User: The target is a bacterial DUF5049 domain-containing protein.

Target sequence: MRVLIKNTDLAGKPLEGEGEVFTGKTSLEIVRAMKGAALFSDQVSFEDYIDMLLRNAKMLAGIDLMVKGDSPEEKADSLLAALIDHGLADVLEDDAPMRIPVPAVVWQGIDAVRLSGLTNMLDRPEVTRIARELDFSEAGGWIEAHPKEYAEGVFRGFVVEPDGGKS

Starting binder: MSEEEREREEFLEEFRERFKEKQREAVRRVEGREPSEEELEERWERAMKVYPMKLLLRGLFPRR

Model: All structures and binding effects here are computed predictions, not measurements.

User: What do the binder mutations F to Y at position 11, Q to Y at 23 and R to Q at 58 do?

Model: They are expected to help, and become the running best. Y11 adds a hydrogen bond to target N56, and Y23 settles against target S116. Q58 gives up salt bridges to target E20 and D111, but binder K54 picks up E20. No single mutation can take the credit.

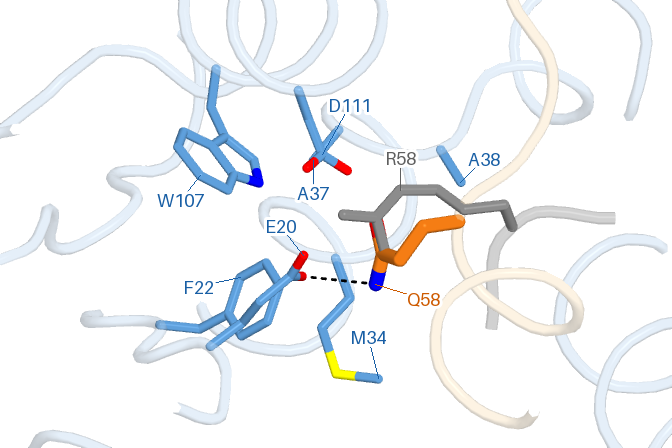
R to Q at position 58 near target E20 and D111, with the old side chain gray, the new orange and target residues blue. Only one of the repeated predictions is pictured each time, with dashes for its possible hydrogen bonds; the text counts only contacts that most of the models share.

User: What about Y to L at position 11, P to T at 52 and F to R at 61?

Model: This trial is expected to hurt. L11 loses target R55 and N56, and T52 loses target L15, which may outweigh R61 reaching target M52.

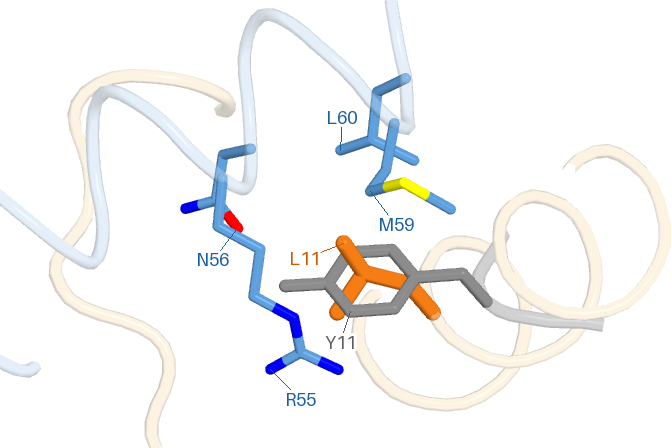
Y to L at position 11, beside target R55 and N56.

User: And Y to I at position 11, L to K at 60 and R to L at 64?

Model: These are expected to hurt badly. K60 forms salt bridges with target E20 and D111 but leaves target F40, while I11 cannot hydrogen-bond to target N56. The new charge pairs apparently do not compensate.

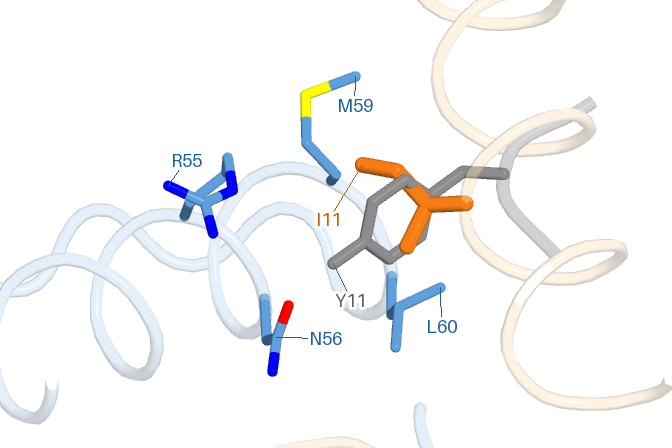
Y to I at position 11, near target N56 and M59.

User: How about A to M at position 26, R to K at 29, L to I at 60 and F to R at 61?

Model: Little change is expected, so the running best stays. M26 reaches target A112, S116 and L134, K29 pairs with target D135, and R61 meets target M52. The added contacts leave the flat result unexplained.

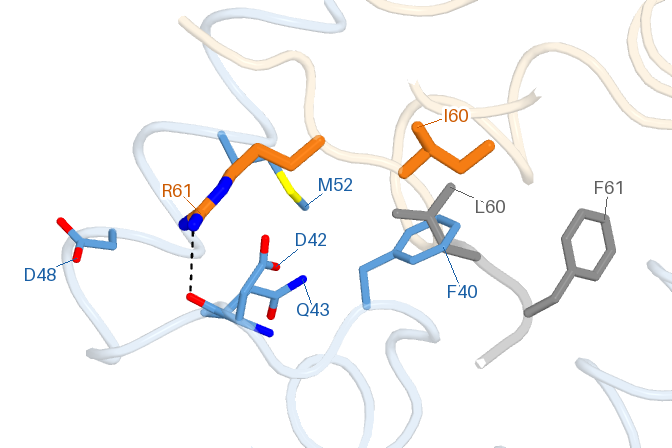
F to R at position 61 and L to I at 60, near target F40 and M52.

User: What follows from R to N at position 29, V to E at 30, R to Y at 43 and M to W at 48?

Model: The set is expected to hurt. The pose shifts, and although W48 reaches target L10 and L60, the other three positions disengage. Charged E30 probably suits the greasy patch of target L118, I130 and L134 poorly.

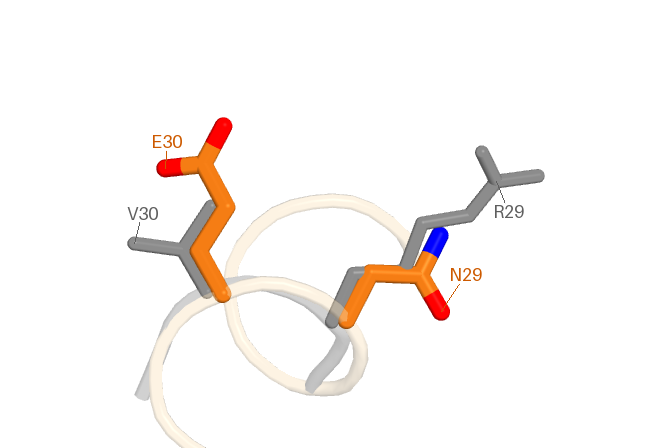
V to E at position 30 and R to N at 29, with no target residue close enough to draw.

User: And L to Y at position 12 alone?

Model: It is expected to help, and joins the running best. Both side chains lie against target L60; the broader ring may cover it better.

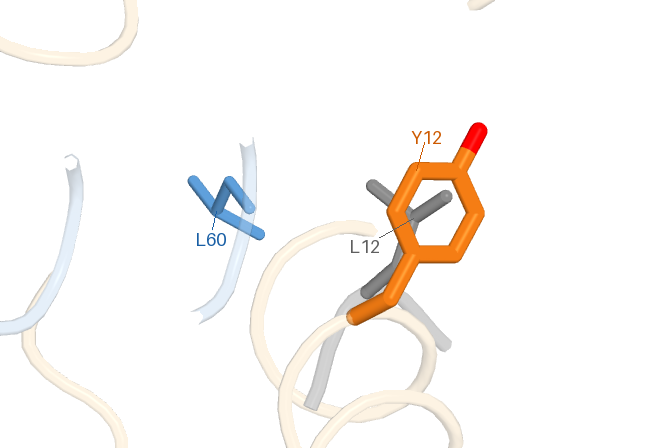
L to Y at position 12, beside target L60.

User: What does V to I at position 30 do?

Model: That mutation is expected to hurt. I30 keeps target L118, I130 and L134 and adds E133, while binder L56 loses target L10. Perhaps the extra bulk disturbs the fit elsewhere.

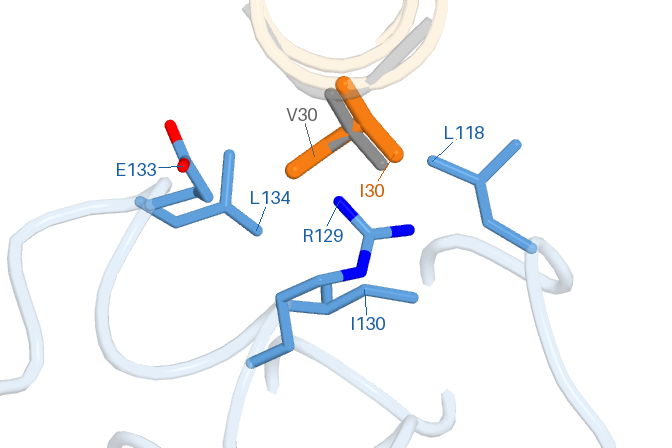
V to I at position 30, among target L118, I130 and L134.

User: How about R to E at position 18, A to M at 26, Y to W at 51 and L to I at 60?

Model: Together they are expected to help, and all carry forward. Where alanine made scant contact, M26 spans target F40, A112, S116 and L134. I60 adds a backbone hydrogen bond to target N56, W51 stays on target L115, and E18 has no stable partner. M26 and I60 also appeared in an earlier neutral trial, so context may matter.

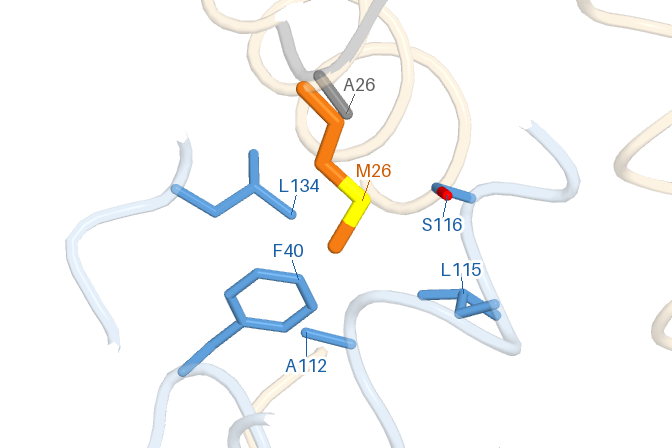
A to M at position 26, among target F40, A112, S116 and L134.

User: And Y to L at position 23?

Model: No real difference is expected, and Y23 stays. Leucine still rests on target S116 without the hydrogen bond to its backbone. That bond may be dispensable, or offset by binder R43 bonding to target G117.

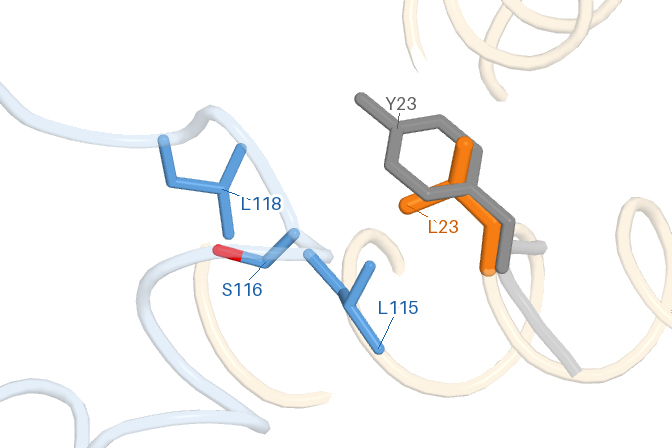
Y to L at position 23, beside target S116.

User: What about Y to R at position 11, R to V at 29, V to L at 30 and L to F at 55?

Model: This combination is expected to hurt severely. No reliable pose emerges, so the new contacts are unknown. It alters residues at both the target's M59 and L134 patches, possibly loosening two anchors at once.

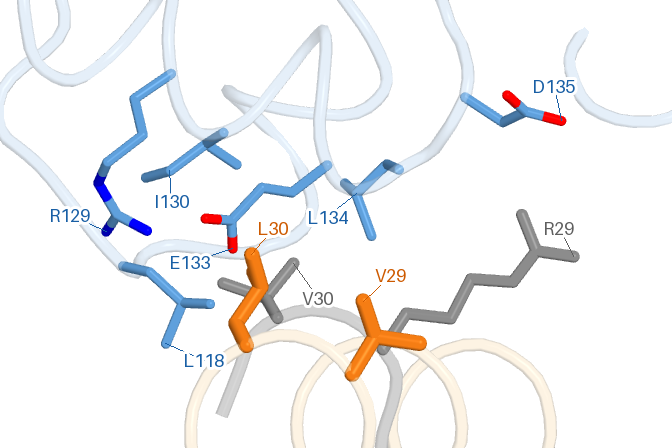
V to L at position 30 and R to V at 29, with target L118, L134 and D135.

User: And E to W at position 7, R to L at 8 and I to Q at 60?

Model: They are expected to hurt a great deal. L8 loses arginine's hydrogen bond to the target M59 backbone, and W7 finds no lasting contact. Q60 only grazes target F40 and drops the bond to target N56.

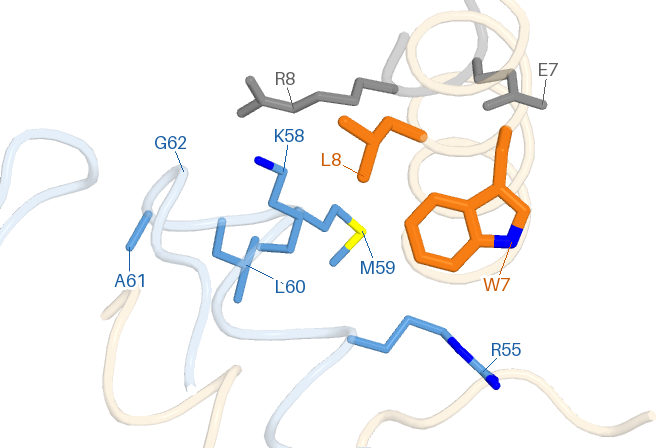
R to L at position 8 and E to W at 7, near target K58 and M59.

User: What happens with Y to Q at position 23, R to K at 29 and Q to R at 58?

Model: The trial is expected to hurt. R58 regains salt bridges to target E20 and D111, and K29 preserves its position's contacts. However, Q23 leaves target S116, and binder F19 and M26 lose target L115 and A112, respectively. That packing may matter more than the charge pairs.

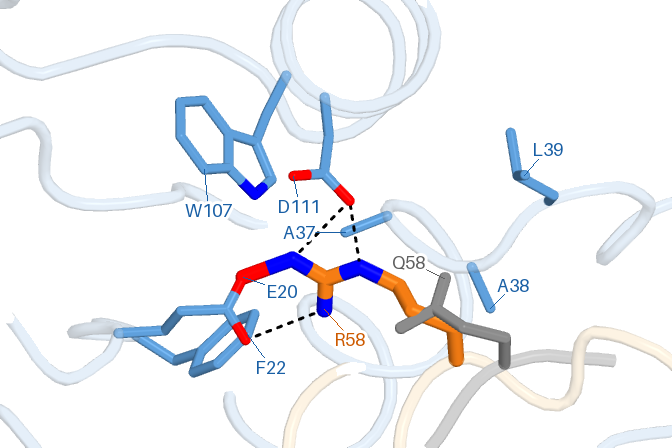
Q to R at position 58, near target E20 and D111.

User: How about Y to V at position 11, V to K at 30 and P to E at 52?

Model: These are expected to hurt sharply. The pose is too uncertain to read. V30 and P52 both sat against target leucines, with P52 also beside target D9, so the new charges plausibly fit poorly.

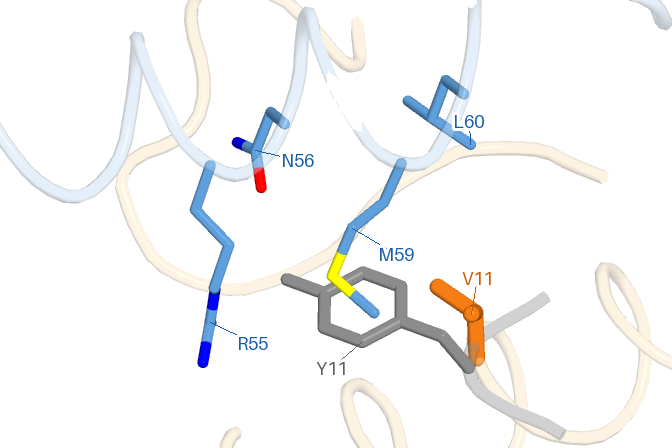
Y to V at position 11, with target N56 and M59.

User: And M to Q at position 26, I to A at 60 and F to Y at 61?

Model: The three are expected to hurt greatly. Q26 retains only target L134, A60 hardly reaches target F40, and Y61 lets go of target V44 and M52. Lost hydrophobic contact is the likely cause.

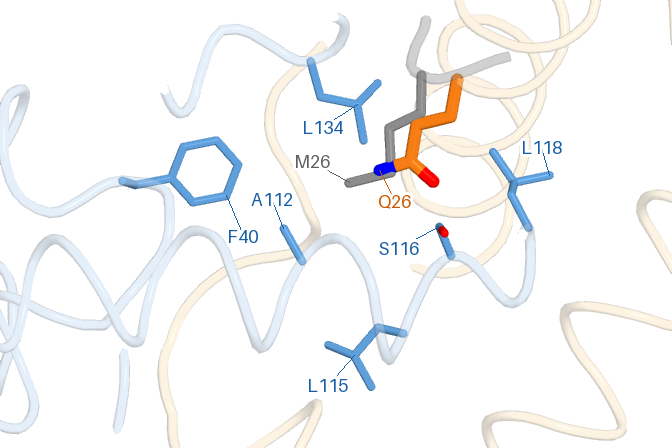
M to Q at position 26, near target F40 and L134.

User: What about Y to Q at position 23, M to F at 48, K to R at 54 and L to I at 55?

Model: This set is expected to hurt. Q23 again leaves target S116, while R54 loses the salt bridge to target E20 and sits near the like-charged target R114. F48 and I55 keep their positions' contacts, so the other two are likelier causes.

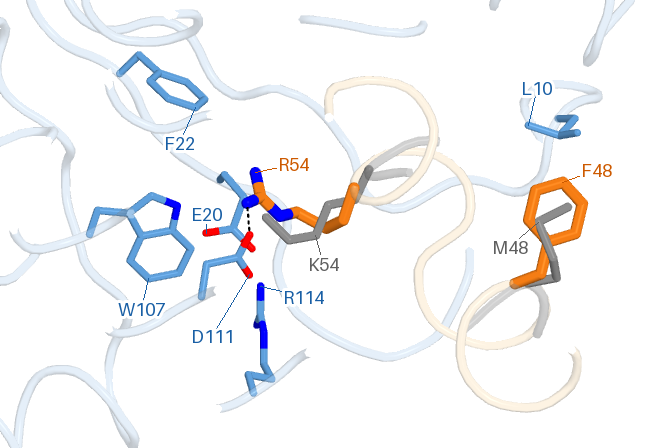
K to R at position 54 and M to F at 48, with target L10, E20, D111 and R114.

User: And M to V at position 26 by itself?

Model: Valine is expected to hurt. It touches target L134 but loses F40, A112 and S116. As a lone mutation, it suggests that methionine's reach matters beyond simple hydrophobicity.

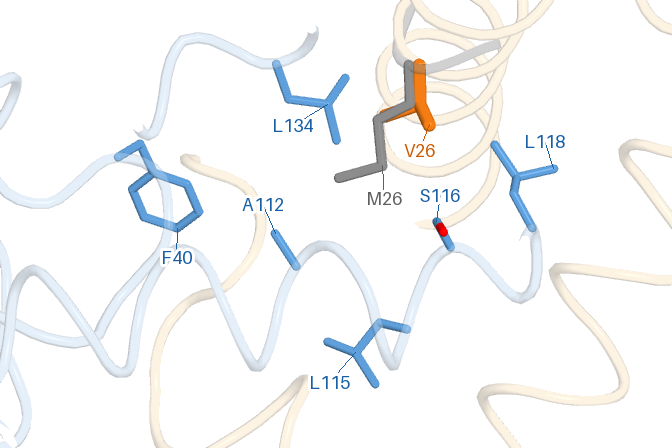
M to V at position 26, near target F40, A112 and L134.

User: What do Y to L at position 12, Q to M at 58 and F to R at 61 do?

Model: They are expected to be about neutral, and are not kept. L12 still meets target L60. M58 trades a hydrogen bond to the target L39 backbone for contact with target L39, F40 and L115, while R61 loses target V44. Gains and losses may cancel.

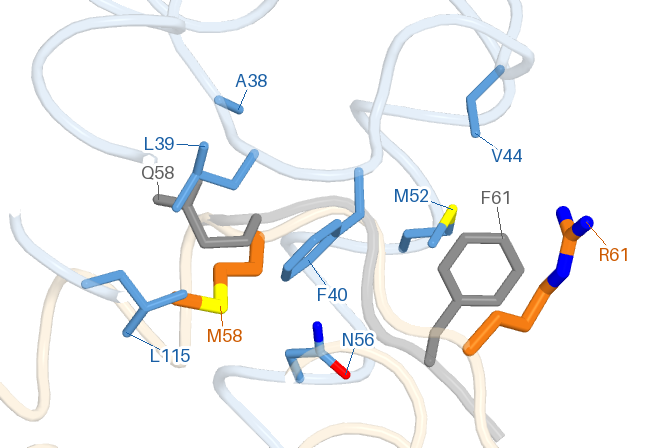
Q to M at position 58 and F to R at 61, near target L39, F40, V44 and M52.

User: Which design is best overall, and what does this target want?

Model: The running best from the eighth trial is predicted to be far better than the start. It carries the new residues Y11, Y12, E18, Y23, M26, W51, Q58 and I60.

Final binder: MSEEEREREEYYEEFREEFKEKYREMVRRVEGREPSEEELEERWERAMKVWPMKLLLQGIFPRR

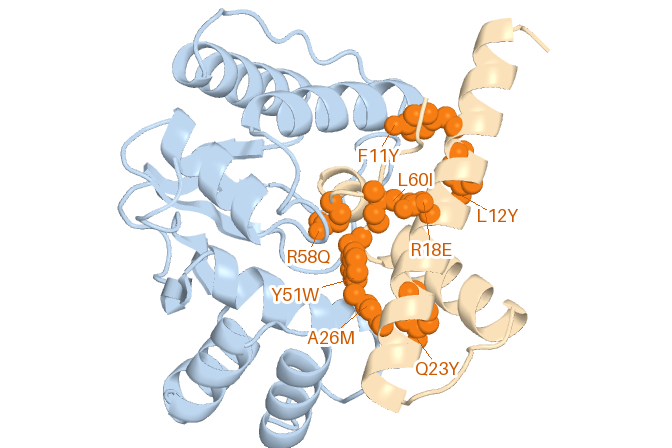
The final complex, target pale blue and binder pale orange, with side chains that differ from the start as orange spheres.

The predictions favor hydrophobic coverage supported by hydrogen bonds. On the binder's first helix, that means R8 and tyrosines at 11 and 12 around target N56, M59 and L60, a long methionine at 26 spanning target F40 to L134, and a compact valine at 30. Further along, they favor P52 against target L10 and L15, K54 pairing with target E20 and D111, and leucine or isoleucine at 60 against target F40, though these preferences come from combined mutations. Binder position 23 tolerates leucine as well as tyrosine.

The predictions disfavor valine at 26 and isoleucine at 30. With less certainty, they also argue against replacing Y11, putting charge at 30, and gaining salt bridges at the cost of packing.